A binder at this site on acyloxyacyl hydrolase from Paracoccaceae had to satisfy a chemically mixed surface, largely loops and strands. Carboxylates, arginines and histidines called for well-placed polar partners, while nearby prolines and tryptophans offered nonpolar faces to cover. The structures and binding effects described here were computed, and only experiments could confirm them.

Target sequence: MWFGRLFRGLGAGLLALAATPAAAWTPASLIAPCEGDCAVSIYGGTYVENAMAKVLVTRPEFPASWDYTTDDHLIATAISREAGWLWDRHVSLEPEVGIGQRFGRQKATEVWGALFVRYHGFPWDGVVRTTVAVSTGLNWASDKTAVERDRNQNDEEGSHVLHFLAPEVTFSLPSHPGAELLFRMHHRSGIFGLINGASGGAQYATVGLRLHF

Starting antibody Fv: VH: DVQLQESGPSLVKPSQTLSLTCSVTGDSIRLQYWSWIRKFPGNRLEYMGYVRNTLGSYYNPSLKSRISITRDTSKNQYYLDLNSVTTEDTATYYCANYLFDYWGQGTLVTVSA VL: DIVLTQSPATLSVTPGNSVSLSCRASQSVFLFLHWYQQKSHESPRLLIKYASTRESGIPSRFRGRGRGTRFRLSINSVETEDFGMYFCQQRLFFPFTFGGGTKLEIK

Folding the sequences together gives this model.
Amino acid sequence: MWFGRLFRGLGAGLLALAATPAAAWTPASLIAPCEGDCAVSIYGGTYVENAMAKVLVTRPEFPASWDYTTDDHLIATAISREAGWLWDRHVSLEPEVGIGQRFGRQKATEVWGALFVRYHGFPWDGVVRTTVAVSTGLNWASDKTAVERDRNQNDEEGSHVLHFLAPEVTFSLPSHPGAELLFRMHHRSGIFGLINGASGGAQYATVGLRLHF
Amino acid sequence: DVQLQESGPSLVKPSQTLSLTCSVTGDSIRLQYWSWIRKFPGNRLEYMGYVRNTLGSYYNPSLKSRISITRDTSKNQYYLDLNSVTTEDTATYYCANYLFDYWGQGTLVTVSA
Amino acid sequence: DIVLTQSPATLSVTPGNSVSLSCRASQSVFLFLHWYQQKSHESPRLLIKYASTRESGIPSRFRGRGRGTRFRLSINSVETEDFGMYFCQQRLFFPFTFGGGTKLEIK
């Protein structure tokens, strides 16, 4: 129930922000020199056979019990920037662009552009800075991989462009806040057929590092 | 070695804005968190808040409608603005890093008519 | 907010004797309690971090212990430079809070 409220709140926040005046989002603030609000991330991981919504929402399981593959991997890098803050500075809006390479069983290059919504308001931040985030955006893949085609329920071949929805948790030490350990579920799907009739998706459980500059 | 130095007015009239500057030498403020603390007469310490980057700050809820903490990385300085002050805001104001192992010297600010 | 209650408010001691200062938290702060010394006309100085770890350059006569809601700072064989105010601080939950202080003074 609490997670369902969080997801609805994040979704509503994204829509409301699209409709608000752009005073905090001026082009100068996005192209200004970086002052610790820019970041580069590198992460990698392994394909998970479990459906993301199942293991994270409807029947949650510890990550140790997920169905990892040994032959289907992703490595990725991304650049992002903190572009705005909401809810008394507890929520940040973070445009990100990234590139990734699947290798092993599936070979494809991915490029995405997304908006991450990140929550920073955990009460234990004096000990370990913890954030949770989720994205919405678009992900292009160079191939309609066999896993995505096999999971497509609509007799479509899948799609090069899918929705990018990547839940993420990060940790950092207050003494070195410019370096973060990240855990991301790198996920793309057709949102139950809404994107080009594609209903299947793919997800990679990943770990990585984010460095601010 | 990191050094912090507060500067600003020592006397402010009620209802005005108290504005202080912390100048940091020996390290860049760009990727660190920086705090303001005040000590009232009678030795009560209050954590006021911190700044982490140009858009992100945390403020003590008791002050959040009146306080702003900002920074300027080109000057290696960060700032405290406290609006609508009263005589109860009379205190010694300190800047410090987030882990409190470096403190400024402190500056006494008196709020009186 | 987490309230830290320090006792006693004032502690008079002859140099050479040992003392113990108390800090009690209104809820558990686990090990995330820190001790500061403030002499007249000076800024606070960090003495003990994480309940028991001395900051670099702090003499071994200062010892911290405790966890949860009850913490103590001990000073073995008090020296004349040790007189002043002592504050505890919690940094587990925002806003960070300080105790009311203990004044250590010459008897």

Heavy and light chain residues carry the prefixes H: and L:, and target residues have none. Numbering is sequential along each chain.

The first variant tried H: leucine 31 to tyrosine with L: phenylalanine 93 to lysine; predicted binding dropped sharply. H:Leu31, in CDR-H1, had rested against His212, and L:Phe93, in CDR-L3, against Pro123 and Trp124. The variant could not be placed reliably on the target. Extra bulk or a charge beside nonpolar rings might have been responsible, but the effects could not be separated.

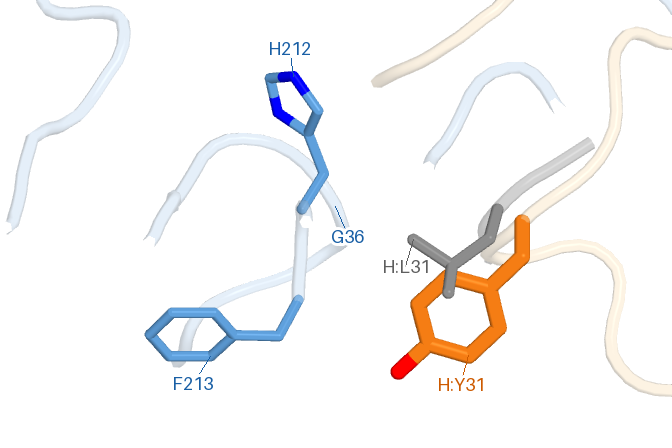
H: leucine 31 to tyrosine near Gly36, His212 and Phe213, with the old side chain gray, the new one orange and target residues blue. Only one of the repeated predictions is pictured each time, with dashes for its possible hydrogen bonds; the description keeps to bonds found in a majority of the models.

With H: tyrosine 50 to valine present, the modelled hold on the target loosened. This CDR-H2 tyrosine had hydrogen-bonded to Asp125 and Arg129, whereas the short, nonpolar valine kept no consistent contact. The salt bridge between framework H:Lys64 and Asp88 also disappeared.

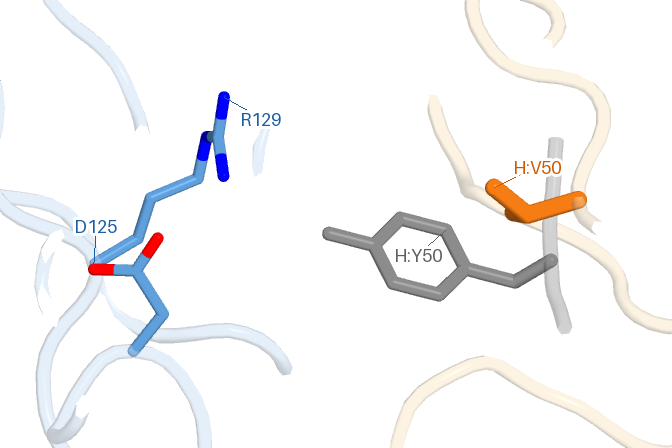
H: tyrosine 50 to valine, shown with Asp125 and Arg129.

The H: tyrosine 58 to glutamate substitution enhanced predicted affinity, and this variant became the current lead. The CDR-H2 tyrosine had lain against His120 and hydrogen-bonded to its backbone. Glutamate bonded to His90 instead, while H:Arg52 lost its packing against Trp85. A carboxylate may have suited this neighborhood of histidines and arginines better than an aromatic ring did.

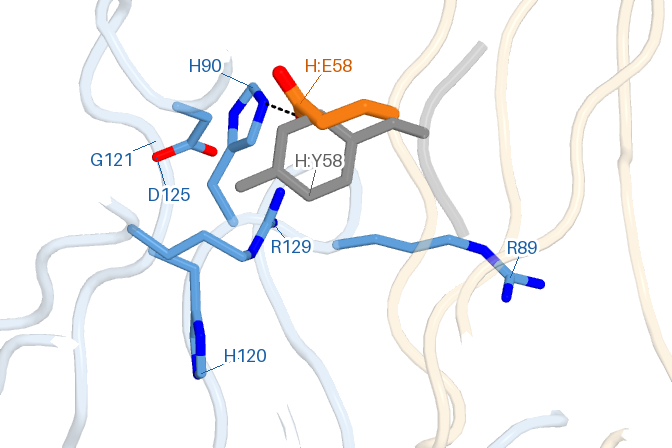
H: tyrosine 58 to glutamate among Arg89, His90, His120, Gly121, Asp125 and Arg129.

The H: tyrosine 50 to isoleucine variant was compared with the current lead, and its modelled binding was judged far worse. Isoleucine gave up the hydrogen bond to Arg129 and found no lasting partner. H:Glu58 lost His90, and H:Asn53 replaced H:Thr54 in bonding to Glu82. Both branched aliphatic replacements had disturbed other contacts, suggesting that the tyrosine helped position the surrounding interface.

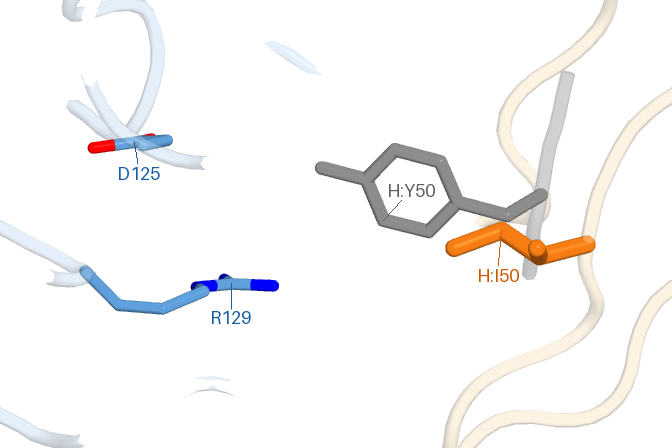
H: tyrosine 50 to isoleucine beside Asp125 and Arg129.

Carrying H: tyrosine 33 to phenylalanine and H: arginine 52 to valine, the Fv was predicted to bind much more weakly than the current lead. H:Tyr33, in CDR-H1, had hydrogen-bonded to Arg129 and packed against it and Pro177; phenylalanine touched Pro174 and Pro177 instead. Valine, in CDR-H2, also met Pro177 and removed a positive charge near Arg129. That apparent relief did not rescue the pair, nor did a new bond from H:Tyr98 to the Gly126 backbone.

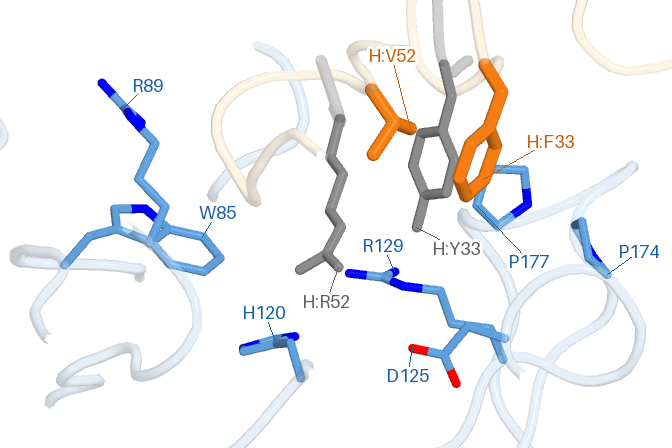
H: tyrosine 33 to phenylalanine and H: arginine 52 to valine, with Trp85, Arg89, His120, Arg129, Pro174 and Pro177.

For H: tyrosine 33 to valine with H: leucine 55 to isoleucine, computed binding went down steeply. H:Leu55, in CDR-H2, had packed against Trp85 and bonded to Arg89 through its own backbone. No trustworthy bound arrangement emerged to compare. Losing the ring beside Arg129 and Pro177 was one possible cause, and branching close to the loop's backbone was another.

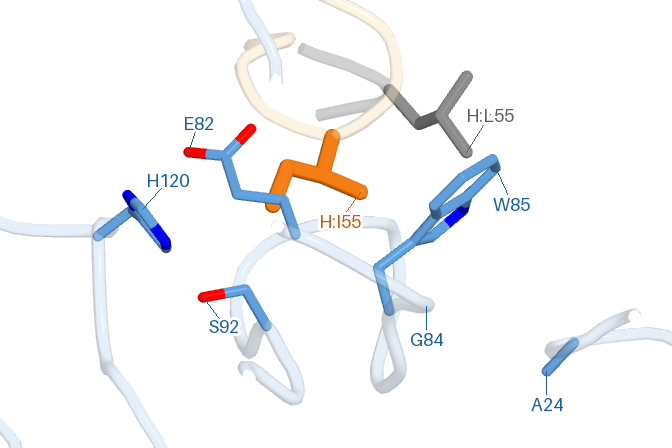
H: leucine 55 to isoleucine near Glu82, Gly84, Trp85 and His120.

The next variant tried H: threonine 54 to glycine with H: serine 57 to alanine, both in CDR-H2; binding rose in the model, making it the current lead. Threonine had packed against and hydrogen-bonded to Glu82, whereas glycine only grazed Asp37 and Glu82. Alanine settled against Arg89, which serine had merely brushed. H:Glu58 gained packing on His90 and the framework H:Ile69 backbone bonded to Arg89, although H:Tyr50 lost its bond to Arg129. Together, the smaller residues may have let the loop seat more closely.

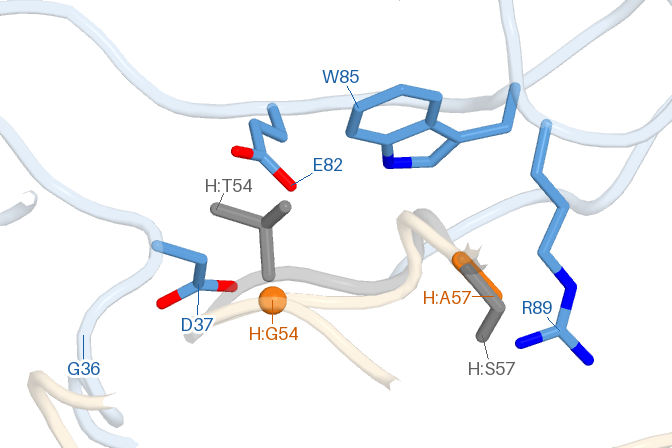
H: threonine 54 to glycine and H: serine 57 to alanine, with Gly36, Asp37, Glu82, Trp85 and Arg89.

When H: arginine 30 to glutamine and H: glycine 54 to leucine were present, the predicted hold loosened greatly. In CDR-H1, glutamine kept the arginine's packing against Glu35 but not its hydrogen bond to the Cys34 backbone. Leucine only skimmed Asp37. H:Arg52 and H:Asn53 lost their bonds to the backbones of His120 and Gly36, respectively. Removing a positive charge beside an acidic loop, or crowding CDR-H2, could have accounted for the decline.

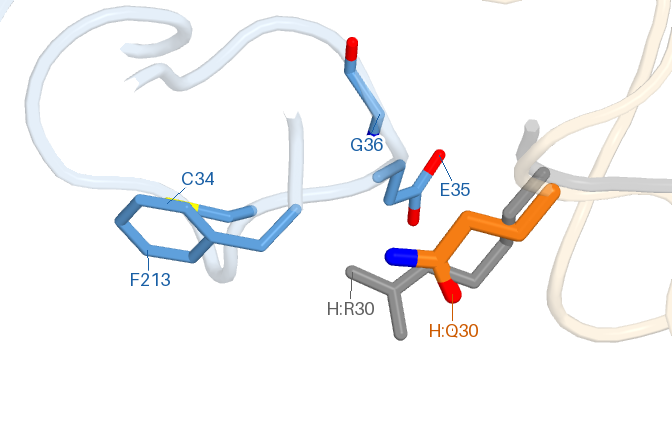
H: arginine 30 to glutamine beside Cys34, Glu35, Gly36 and Phe213.

The paired substitutions H: tyrosine 59 to arginine and H: leucine 99 to tyrosine greatly reduced predicted affinity. At the end of CDR-H2, a hydrogen bond to Arg89 gave way to a salt bridge with Asp88. In CDR-H3, tyrosine covered Pro174 and Ser175 as leucine had. However, H:Ala57 came off Arg89, and H:Arg52 and H:Asn53 again lost their bonds to the target backbone. The salt bridge apparently could not offset this wider disruption.

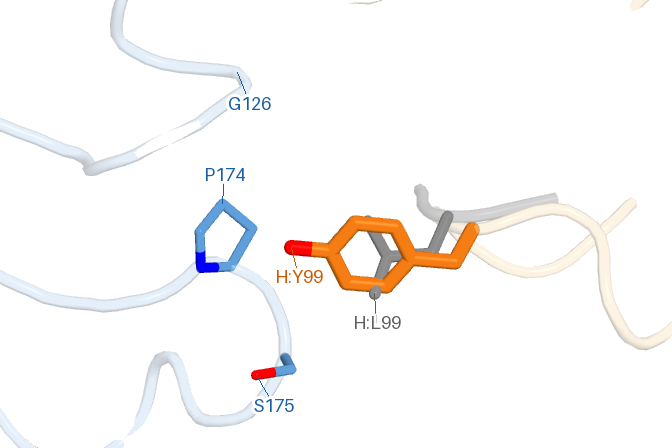
H: leucine 99 to tyrosine near Gly126, Pro174 and Ser175.

Set against the current lead, the H: leucine 55 to arginine variant was judged equivalent in modelled binding and was not kept. Arginine preserved the backbone bond to Arg89 but gave up leucine's packing against Ala28 and Trp85, and framework H:Thr73 lost its bond to Glu35. Nonpolar packing at position 55 therefore seemed dispensable.

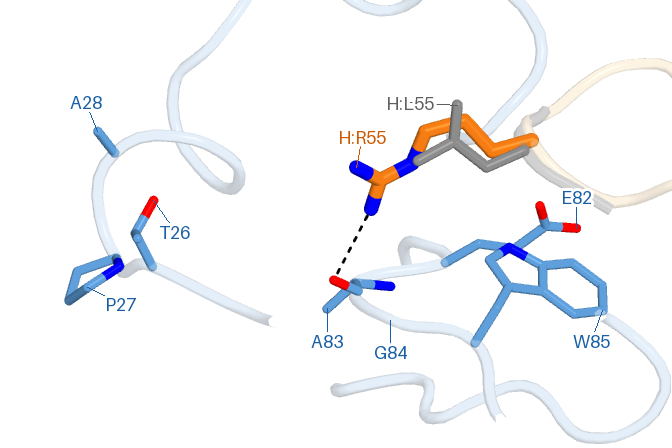
H: leucine 55 to arginine near Pro27, Ala28, Glu82 and Trp85.

Carrying L: phenylalanine 93 to leucine, the Fv was expected to bind about as well as the current lead, which stayed in place. Leucine covered Pro123 and Trp124 just as phenylalanine had, suggesting that this patch did not require an aromatic partner.

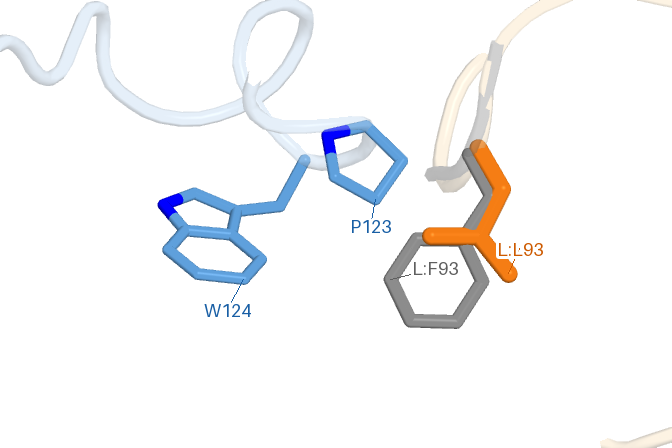
L: phenylalanine 93 to leucine beside Pro123 and Trp124.

For H: tyrosine 33 to phenylalanine with H: leucine 55 to histidine, computed binding went up, and this variant became the current lead. Phenylalanine stayed against Arg129 and Pro177 without the hydroxyl's hydrogen bond. Histidine left Ala28 and Trp85 but hydrogen-bonded to Glu35, while its backbone engaged Glu82 as well as Arg89. These polar contacts offered a plausible explanation, though neither substitution was tested alone. The result also cast suspicion on H:Val52 in the earlier pairing with H:Phe33.

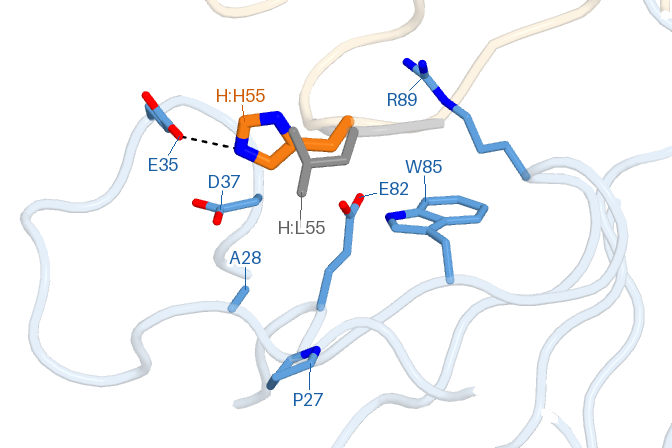
H: leucine 55 to histidine among Ala28, Glu35, Asp37, Glu82, Trp85 and Arg89.

Another variant tried H: tyrosine 98 to phenylalanine with L: phenylalanine 93 to leucine; predicted binding held about steady, and neither was adopted. The CDR-H3 ring stayed against Pro174 and also reached Gly126, while leucine retained Pro123 and Trp124. The H:His55 backbone lost its bond to Glu82, and H:Thr73 its bond to Glu35. The tyrosine hydroxyl appeared to matter little.

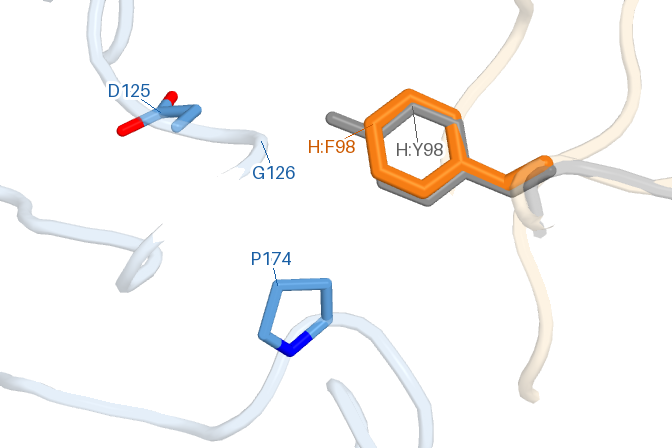
H: tyrosine 98 to phenylalanine near Asp125, Gly126 and Pro174.

With L: arginine 91 to asparagine and L: phenylalanine 93 to leucine present, the modelled hold was essentially unchanged, so the current lead remained. The CDR-L3 arginine had only grazed Gly126 and Val127. Asparagine hydrogen-bonded to the Gly126 backbone, as did H:Tyr98, and leucine packed as before. The added bonds may have only repaid the cost of taking polar groups out of water.

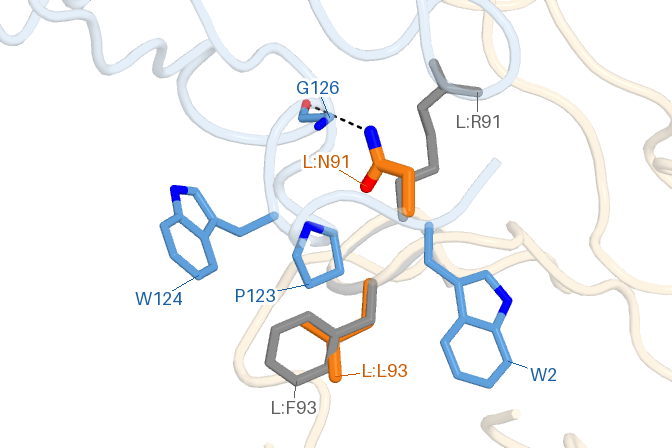
L: arginine 91 to asparagine and L: phenylalanine 93 to leucine, with Trp2, Pro123, Trp124 and Gly126.

The substitutions H: tyrosine 98 to asparagine and L: phenylalanine 32 to leucine together reduced predicted affinity. Asparagine traded ring packing on Pro174 for a hydrogen bond to that residue's backbone. In CDR-L1, leucine still touched Val127. Since H:Phe98 had been tolerated, losing the ring was a plausible cause, but the smaller light chain residue could have contributed.

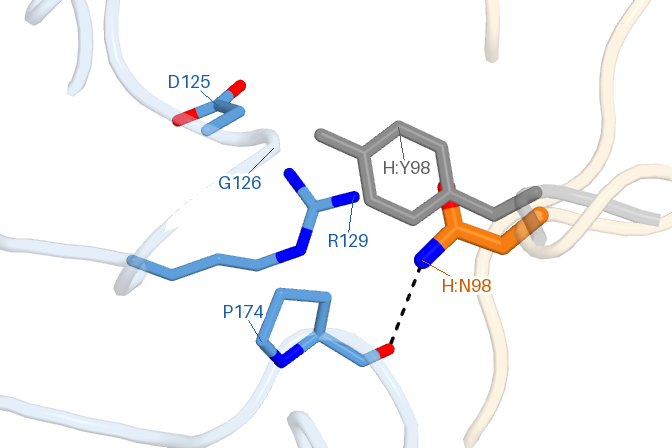
H: tyrosine 98 to asparagine near Asp125, Gly126, Arg129 and Pro174.

The L: phenylalanine 93 to leucine variant was compared with the current lead, now containing H:Phe33 and H:His55, and its computed binding was judged equivalent. Either side chain again covered Pro123 and Trp124, and phenylalanine was retained.

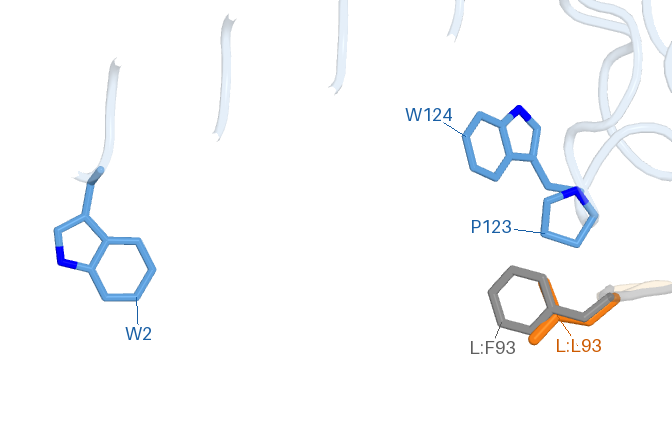
L: phenylalanine 93 to leucine with Trp2, Pro123 and Trp124.

The best design overall carried H:Phe33, H:Gly54, H:His55, H:Ala57 and H:Glu58, with the light chain unchanged. It was predicted to bind far better than the starting Fv, and its interface was modelled with confidence.

Final design: VH: DVQLQESGPSLVKPSQTLSLTCSVTGDSIRLQFWSWIRKFPGNRLEYMGYVRNGHGAEYNPSLKSRISITRDTSKNQYYLDLNSVTTEDTATYYCANYLFDYWGQGTLVTVSA VL: DIVLTQSPATLSVTPGNSVSLSCRASQSVFLFLHWYQQKSHESPRLLIKYASTRESGIPSRFRGRGRGTRFRLSINSVETEDFGMYFCQQRLFFPFTFGGGTKLEIK

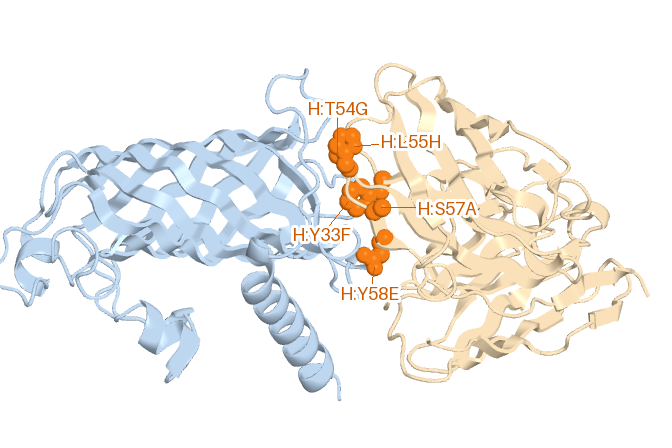
The final complex, with the target pale blue, the binder pale orange and side chains that differ from the start as orange spheres.

Taken together, the predictions favored a polar grip centered on CDR-H2: a carboxylate at H:58 for His90, and small residues at H:54 and H:57 alongside histidine at H:55. Arg89 was held by H:Tyr59, H:Ala57 and hydrogen bonds involving backbone atoms. The acidic loop around Glu35 was engaged by H:Arg30, H:Asn53, H:His55 and framework H:Arg71 and H:Thr73, while H:Lys64 paired with Asp88.

Elsewhere, the predictions favored nonpolar cover: an aromatic ring at H:33 against Arg129 and Pro177, another at H:98 against Pro174, and phenylalanine or leucine at L:93 against Pro123 and Trp124. They argued against valine or isoleucine in place of H:Tyr50, even though it made no direct contact in the final model. More tentatively, because the substitutions came in pairs, they discouraged removing H:Arg30, H:Arg52 or H:Tyr59, adding bulk at H:31, H:54 or H:99, and placing a charge at L:93. An added hydrogen bond or salt bridge was not in itself enough to improve predicted binding.